# Editing a nanobody against a halobacterial GCN5 family acetyltransferase

Target acetyltransferase: MHVRDATTDDAEAVRSVHSESITELGPEGYAEPQVAAWARGCESADYSSVIENEETEFVVAEDEGTVVAFGSATLESPEEYEATVEAEVTGVYVHPSVSRTGVGSAVLSEIERRMRDRDTHALGLSASLNAVSFYEKHGYERVKEYTHEFSSSKSTGVTGTVIEMKKEL

Starting nanobody: QVQLVESGGGLVQAGGSLRLSCAASGSISIIYEIGWYRQAPGKERELVAAIIIGTGDTYYADSVKGRFTISRDNAKNTVYLQMNSLKPEDTAVYYCAARLNLSLRLYWGQGTQVTVSS

The two are predicted to dock like this:
């Protein structure tokens, strides 16, 4: 298993990991309607554009030629973050088959290394409830709760609690 | 990084029209959905209308169907809310917000005041 830059050839594998991670691990923090609404966003997402974005660090974990996890971060943070942060981890997702095997930790560590290399020392993120303990184990601290709307035009009004977290690198 | 700037708010008489604009900049390629929300004094913020960037699909709250139209100009990275047949109960601060596929955080504009007088 190794962590590398994503390419646009990885886009469909990333879509599959994202959707399966939400569907199989999301129930640890959310009810079925919330998980379904969250996962539905993966169907129309344009992963290639995110992967190519120069403001995004986007990595995949590859195990024996198979993409089994991904992570991403942006080099700027939104003004709405209560914490004073310089960049945002926008996601870390692992395929259910490698859940709790250290793959998510490897992905997050590579993202943090790249942020340090970019002279970024304060990271923020918005954790799904099922991911909070993972980020806490990696030194992230809770800042506040807020209500996130998982819905799309096809399933509006479905919300869930997410947690703003921060870390000094 | 995504940033959103609203414009077009103001004072209008009942029955009048306004067009709100939400100009997006920064990492706009990762935006999945832009929605318009409003918050009247003493009320919770509510979703009014939304558009899915990739498909162009739209959604409207029941209270605005037939009166409001959300649209997008891809060349300008701008989403519009055309508000017709305005009523005093439409008075609120209107916000645009971006939903990103990977982030569980909405990115909010600063808001623009819409006031509808009798």
């Amino acid at each position: 298993m190794h962590v590398r830059d994503a390419t646009t050839d990885d886009a469909e594998a990333v879509r599959s990991v994202h959707s399966e991670s939400i569907t199989e691990l999301g129930p640890e923090g959310y009810a079925e309607p919330q998980v379904a609404a969250w996962a539905r966003g993966c169907e129309s997402a344009d992963y290639s554009s995110v992967i190519e974005n120069e403001e995004t660090e986007f990595v995949v974990a590859e195990d024996e030629g198979t993409v089994v996890a991904f992570g991403s971060a942006t080099l700027e943070s939104p003004e709405e973050y209560e914490a004073t942060v310089e960049a945002e981890v926008t996601g870390v997702y692992v395929h259910p088959s490698v859940s709790r095997t250290g793959v998510g930790s490897a992905v997050l560590s590579e993202i943090e290394r790249r942020m340090r290399d970019r002279d970024t020392h304060a990271l923020g993120l918005s954790a799904s409830l099922n991911a909070v303990s993972f980020y806490e184990k990696h030194g992230y601290e809770r800042v506040k709760e807020y209500t996130h709307e998982f819905s799309s035009s096809k399933s509006t009004g479905v919300t869930g609690t997410v947690i703003e977290m921060k870390k000094e690198l | 990084q995504v940033q959103l700037v609203e414009s077009g708010g103001g004072l209008v008489q009942a029955g009048g029209s306004l067009r709100l604009s939400c100009a997006a900049s920064g990492s706009i390629s990762i935006i999945y959905e832009i929605g318009w929300y409003r918050q009247a004094p003493g009320k919770e913020r509510e979703l009014v209308a939304a558009i899915i960037i990739g498909t162009g699909d739209t959604y409207y709250a029941d209270s605005v169907k037939g009166r409001f139209t959300i649209s997008r100009d891809n060349a300008k990275n701008t989403v519009y809310l055309q508000m017709n047949s305005l009523k005093p109960e439409d008075t609120a601060v209107y916000y645009c917000a971006a939903r990103l596929n990977l982030s569980l955080r909405l990115y909010w504009g600063q808001g623009t005041q819409v006031t509808v007088s009798s």

The site spans target helices (Trp38, Tyr47), strands (Glu88, Tyr146, His148) and loops around Glu80 and Ser153, with the nanobody's CDR3 making most of the contacts. Numbering is sequential along each chain, not an antibody scheme.

The structures and binding effects here, however plausible, are computed rather than measured. Each mutant is compared with the parent sequence, meaning the best design so far, and every edit is on the nanobody.

## CDR3 and the neighbouring loops

Tyrosine in place of CDR3's Arg105 is predicted to impair binding. The ring still lies against target Glu80, Tyr81 and Tyr146, but the salt bridge to Glu164 goes, as does a backbone hydrogen bond from the binder's Leu104 to target Tyr146. Either loss could contribute.

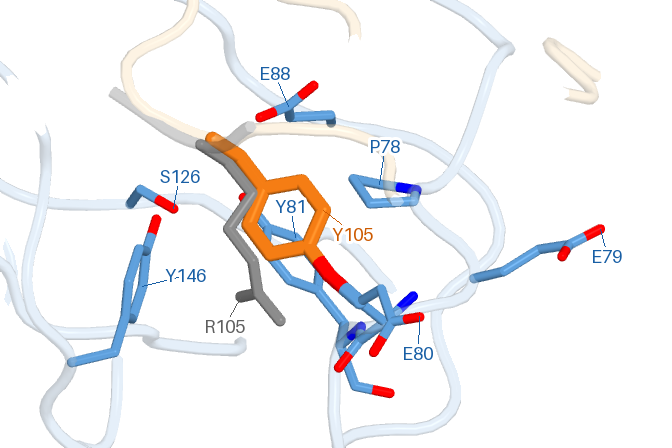
Tyrosine (orange) in place of Arg105 (gray), with target residues including Glu80, Tyr81 and Tyr146 in blue. Dashes in these pictures mark polar contacts in a single prediction; the text counts only contacts that most of the models share.

With lysines in place of CDR1's Gly26 and CDR3's Tyr107, predicted binding is essentially unchanged. Lys26 forms a salt bridge with target Glu76, while Lys107 gives up most of the tyrosine's contact with Pro78. The two may cancel.

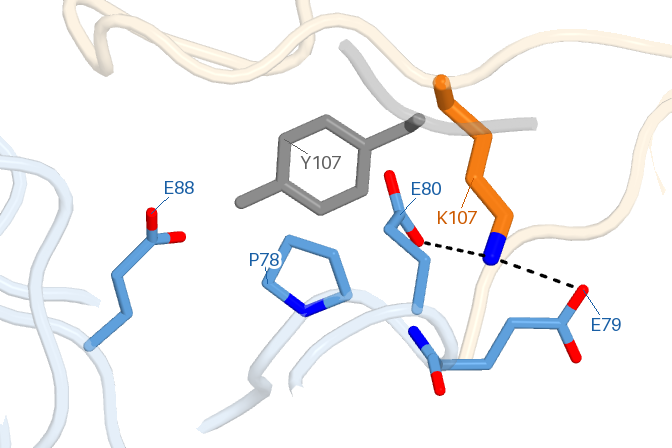
Lysine in place of Tyr107, near target Pro78 and Glu80.

Glutamine in place of CDR3's Asn101 comes out about level in the prediction. The longer amide keeps target Ala45, reaches Val50 and hydrogen-bonds to the Asp46 backbone, without evident benefit.

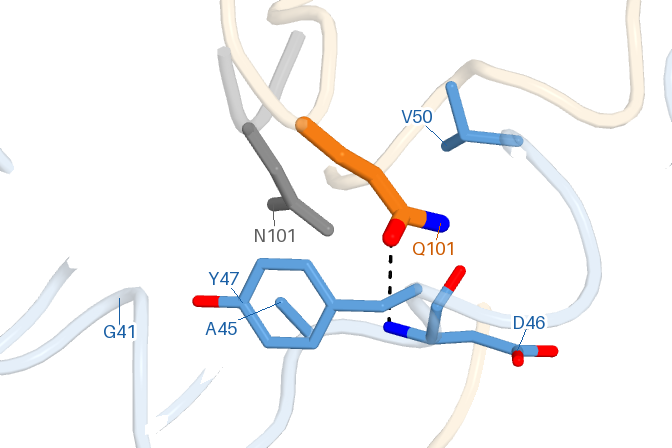
Glutamine in place of Asn101, with target Ala45, Asp46 and Val50.

A mutant with phenylalanine in place of CDR1's Ile30 and leucine in place of CDR3's Arg99 underperforms in silico. Phe30 adds target Asn53 to its Val50 contact. Leu99 touches Ser151 but cannot supply arginine's hydrogen bond to the target's Glu149 backbone, a possible cause.

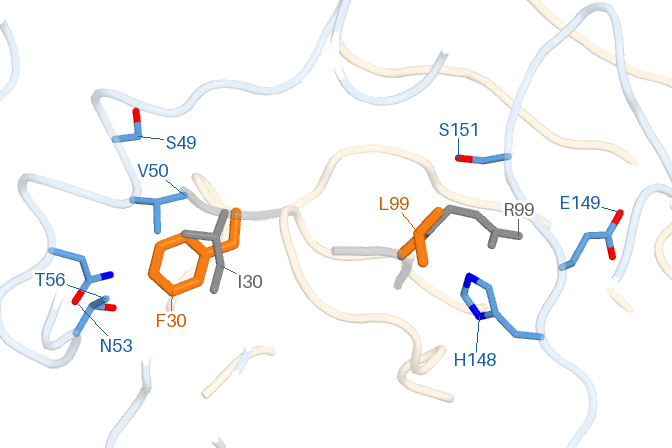
Phenylalanine in place of Ile30 and leucine in place of Arg99, with target Val50, Asn53 and Glu149.

Glycine in place of CDR1's Ser29, with glutamate in place of Tyr107, leaves predicted binding much the same. Gly29 makes a backbone hydrogen bond to target Ser49, perhaps offsetting the like charges of Glu107 and target Glu80.

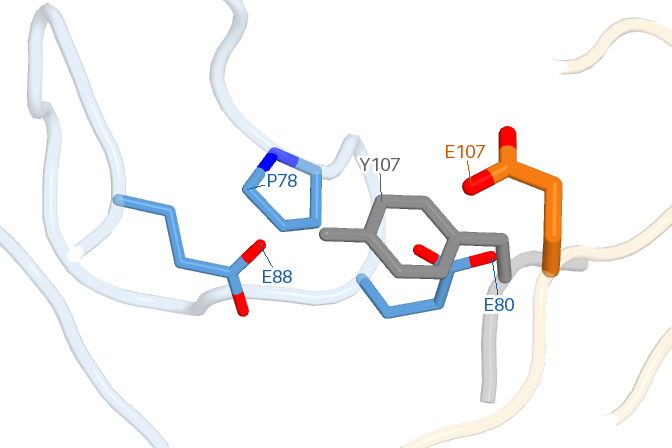
Glutamate in place of Tyr107, near target Pro78 and Glu80.

Histidine in place of CDR2's Tyr59, with asparagine in place of Arg105, comes out far behind in the prediction. His59 gains contacts with target Ser151 and Ser152, but Asn105 loses Glu80, Tyr146 and the Glu164 salt bridge. That suggests position 105, though the edits are not separated.

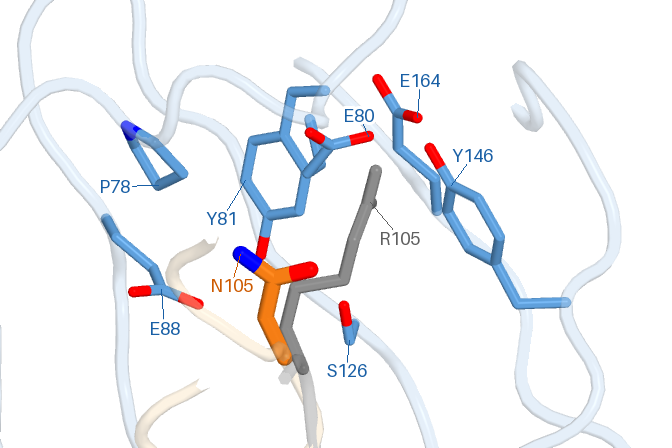
Asparagine in place of Arg105, with target Pro78, Tyr81 and Glu164.

Alanine in place of CDR1's Glu33, with aspartate in place of CDR3's Ser103, is predicted to impair binding severely. This mutant cannot be placed reliably on the target. In the parent sequence Glu33 only grazes the target, whereas Ser103 hydrogen-bonds to its Glu88, so repulsion between two carboxylates is a reasonable guess.

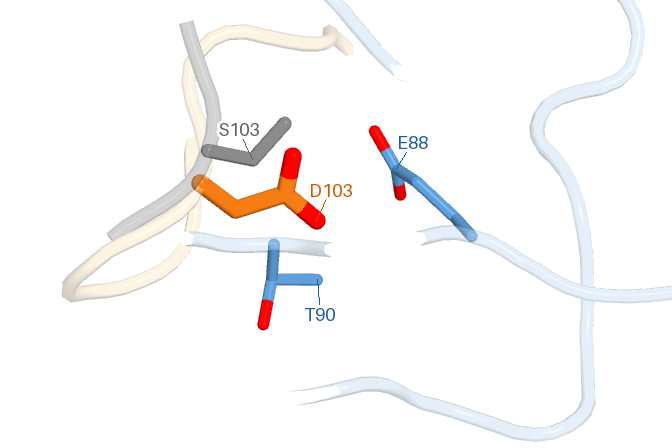
Aspartate in place of Ser103, with target Glu88 and Thr90.

## The Trp38 and His148 pocket, and the CDR2 flank

Phenylalanine in place of Leu104, with asparagine in place of Leu106, outperforms in silico, and both CDR3 edits enter the parent sequence. Like leucine, Phe104 sits among target Trp38, His148 and Val162, where an aromatic ring may fit more fully. Asn106 adds a backbone hydrogen bond to target Glu80, where leucine had no lasting contact. Either edit could be responsible.

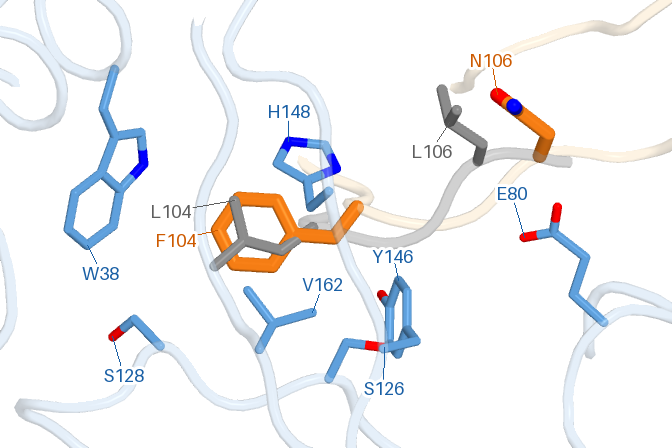
Phenylalanine in place of Leu104 and asparagine in place of Leu106, with target Trp38, Glu80 and His148.

With glutamine in place of CDR2's Asp57 and histidine in place of Phe104, predicted binding is sharply reduced. Position 57 had little contact to lose. His104 stays beside target His148 but leaves Trp38 and Val162, suggesting that a smaller, polar ring suits this hydrophobic pocket poorly.

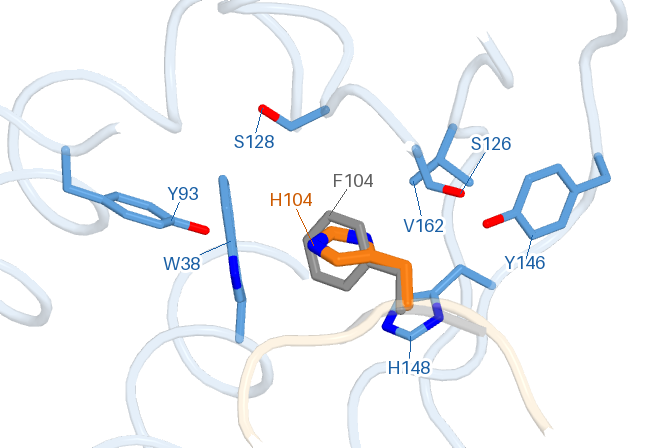
Histidine in place of Phe104, with target Trp38, His148 and Val162.

Threonine in place of CDR1's Ile34, with leucine in place of CDR2's Gly54, comes out ahead in the prediction and becomes the parent sequence. Leu54 rests on target Asp46, which glycine did not reach, and the binder's Tyr59 gains target Ser151 and Ser152. Position 34 has no stable contact either way, so any contribution there is probably indirect.

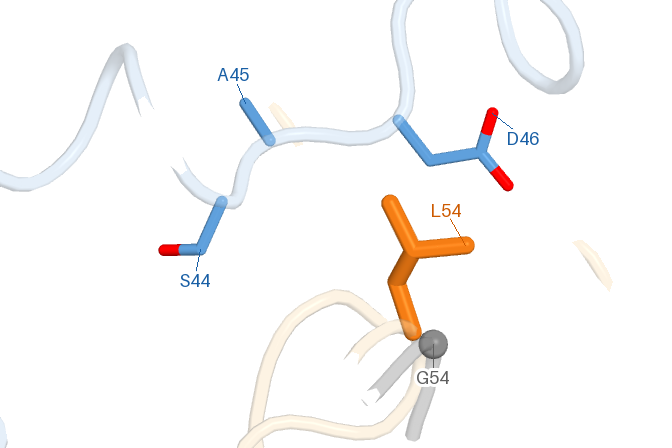
Leucine in place of Gly54, with target Ser44, Ala45 and Asp46.

## The Glu80 loop and the adjoining pocket

Alanine in place of Arg105 is predicted to improve binding and is carried forward. It gives up salt bridges to target Glu80 and Glu164 but still touches Pro78, Glu80 and Tyr81. The binder's Asn106 now bonds backbone to backbone with target Glu80, and its Leu100 and Tyr107 reach target Glu76. A methyl group may let CDR3 settle closer, outweighing the lost charge pairs.

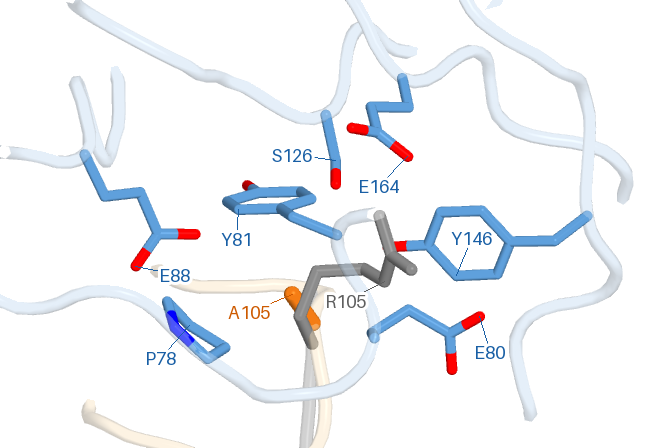
Alanine in place of Arg105, with target Pro78, Glu80 and Tyr81.

Lysine in place of Ala105 is inferior by the score. It restores the salt bridge to target Glu164, but the binder's Leu100 loses target Glu76. Again, a charge pair seems not to pay for a long side chain here.

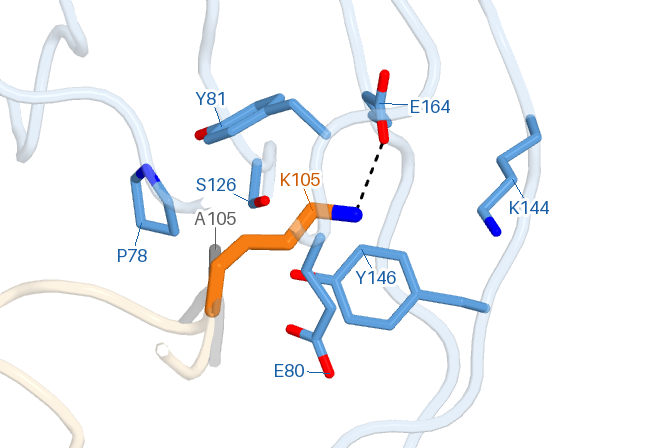
Lysine in place of Ala105, with target Tyr146 and Glu164.

Phenylalanine in place of Tyr59, with tryptophan in place of Phe104, underperforms in silico. Without its hydroxyl, residue 59 loses a hydrogen bond to the target's Ser151 backbone and keeps only Thr156. Trp104 fills the same pocket but drops its backbone hydrogen bond to target His148. Both losses are plausible costs.

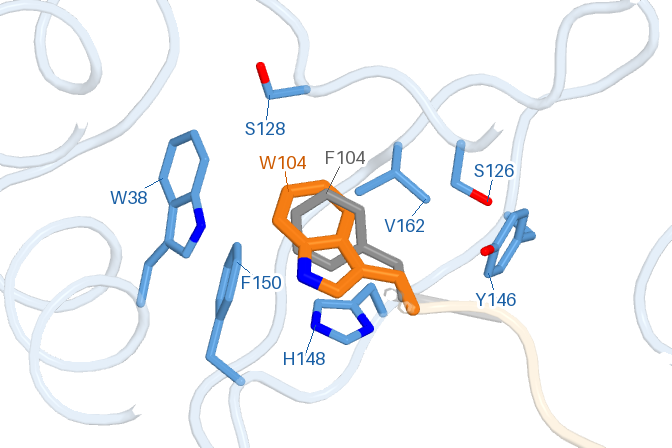
Tryptophan in place of Phe104, with target Trp38, His148 and Phe150.

With tryptophan in place of Ala105, predicted binding is greatly reduced. The indole adds target Tyr146, but the binder's Gln1, Ser29 and Ile30 lose contacts with target Ser77 or Ser49. Its bulk may shift the whole nanobody.

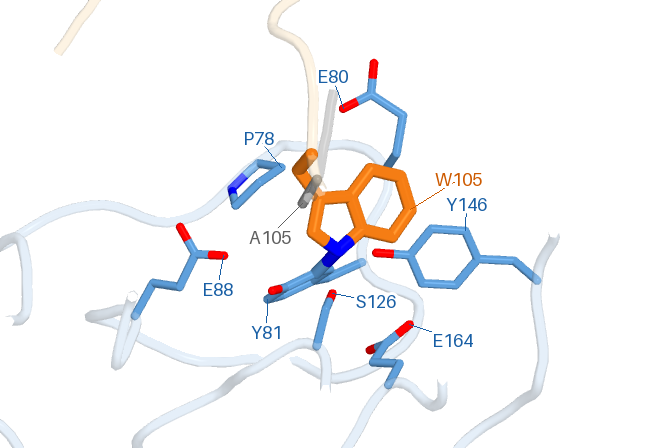
Tryptophan in place of Ala105, with target Glu80, Tyr81 and Tyr146.

## The rim around Glu76 and Asp46

Phenylalanine in place of Ser27 and leucine in place of Ile30, both in CDR1, come out roughly even in the prediction. Phe27 trades a hydrogen bond to target Glu76 for packing across Asn53, Glu55, Thr74 and Glu76. Leu30 keeps isoleucine's partners.

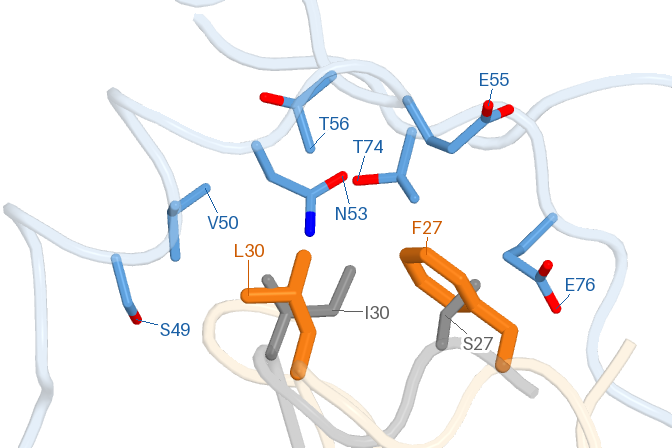
Phenylalanine in place of Ser27 and leucine in place of Ile30, with target Val50, Asn53 and Glu76.

Arginine in place of Asn101, with isoleucine in place of Tyr107, is far inferior by the score. Arg101 keeps target Asp46 and Val50, while Ile107 loses Glu76, Ser77 and Pro78. Other hydrogen bonds disappear too, and the cost cannot be assigned to one edit.

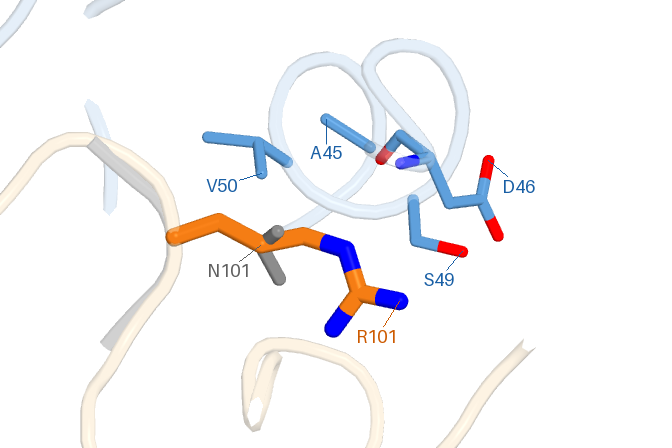
Arginine in place of Asn101, with target Asp46 and Val50.

With glutamate in place of Asp57 and serine in place of Tyr107, predicted binding holds about steady. The longer Glu57 hydrogen-bonds to target Ser153, and Ser107 exchanges the tyrosine's contacts for a hydrogen bond to Glu79. An aromatic ring at 107 therefore looks dispensable, at least in this pairing.

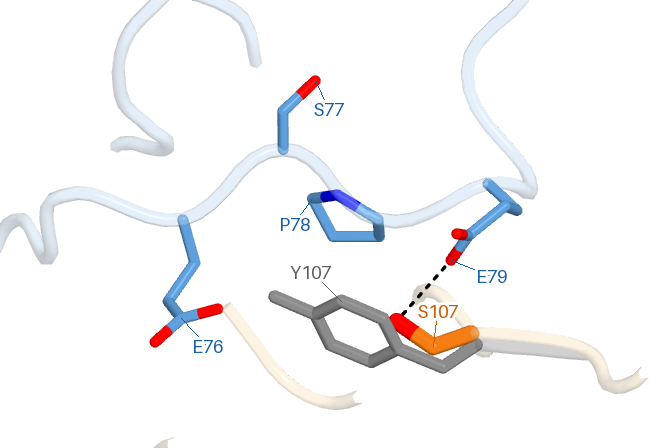
Serine in place of Tyr107, with target Glu76, Pro78 and Glu79.

Threonine in place of CDR2's Ile52 comes out behind in the prediction. Both residues only brush target Ser44, so direct contacts explain little, although the binder's Tyr59 does lose target Ser151.

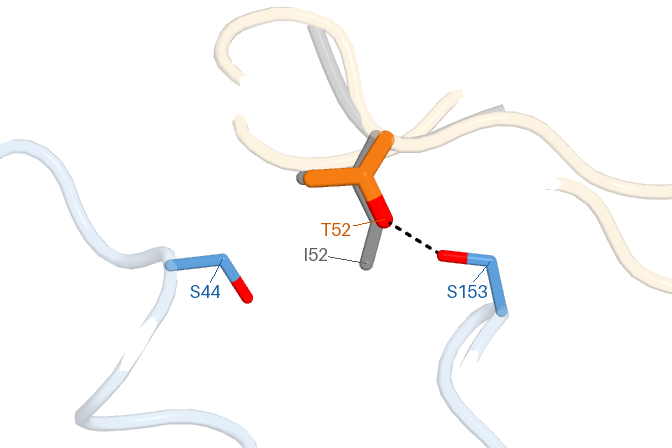
Threonine in place of Ile52, near target Ser44 and Ser153.

## What the target wants

The best design carries Thr34, Leu54, Phe104, Ala105 and Asn106. It far outperforms the starting nanobody in silico, with a confidently modelled interface.

Final nanobody: QVQLVESGGGLVQAGGSLRLSCAASGSISIIYETGWYRQAPGKERELVAAIIILTGDTYYADSVKGRFTISRDNAKNTVYLQMNSLKPEDTAVYYCAARLNLSFANYWGQGTQVTVSS

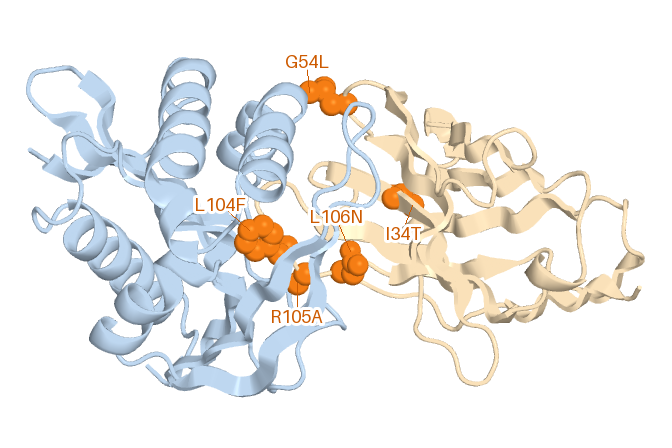
The final complex, with the target pale blue, the binder pale orange and side chains that differ from the start as orange spheres.

The predictions favor an interface carried by CDR3. Binder position 102 holds a leucine against target Tyr47 and Phe58, and 103 a small hydrogen-bond donor facing Glu88. Position 104 suits a hydrophobic side chain of phenylalanine's size beside target Trp38 and His148. Position 105 does best with alanine, alongside a backbone bond from 106 to target Glu80.

In CDR2, the favored design keeps Ile52, places Leu54 on target Asp46 and retains Tyr59's hydroxyl for the Ser151 loop. Binder positions 27 and 107 appear more forgiving, and extra contacts at the rim often bring no predicted gain.

The predictions argue against long or bulky side chains at 105, even those that form a salt bridge. Less certainly, since these came with other edits, they disfavor an acid at 103, histidine or tryptophan at 104, and arginine at 101 paired with isoleucine at 107.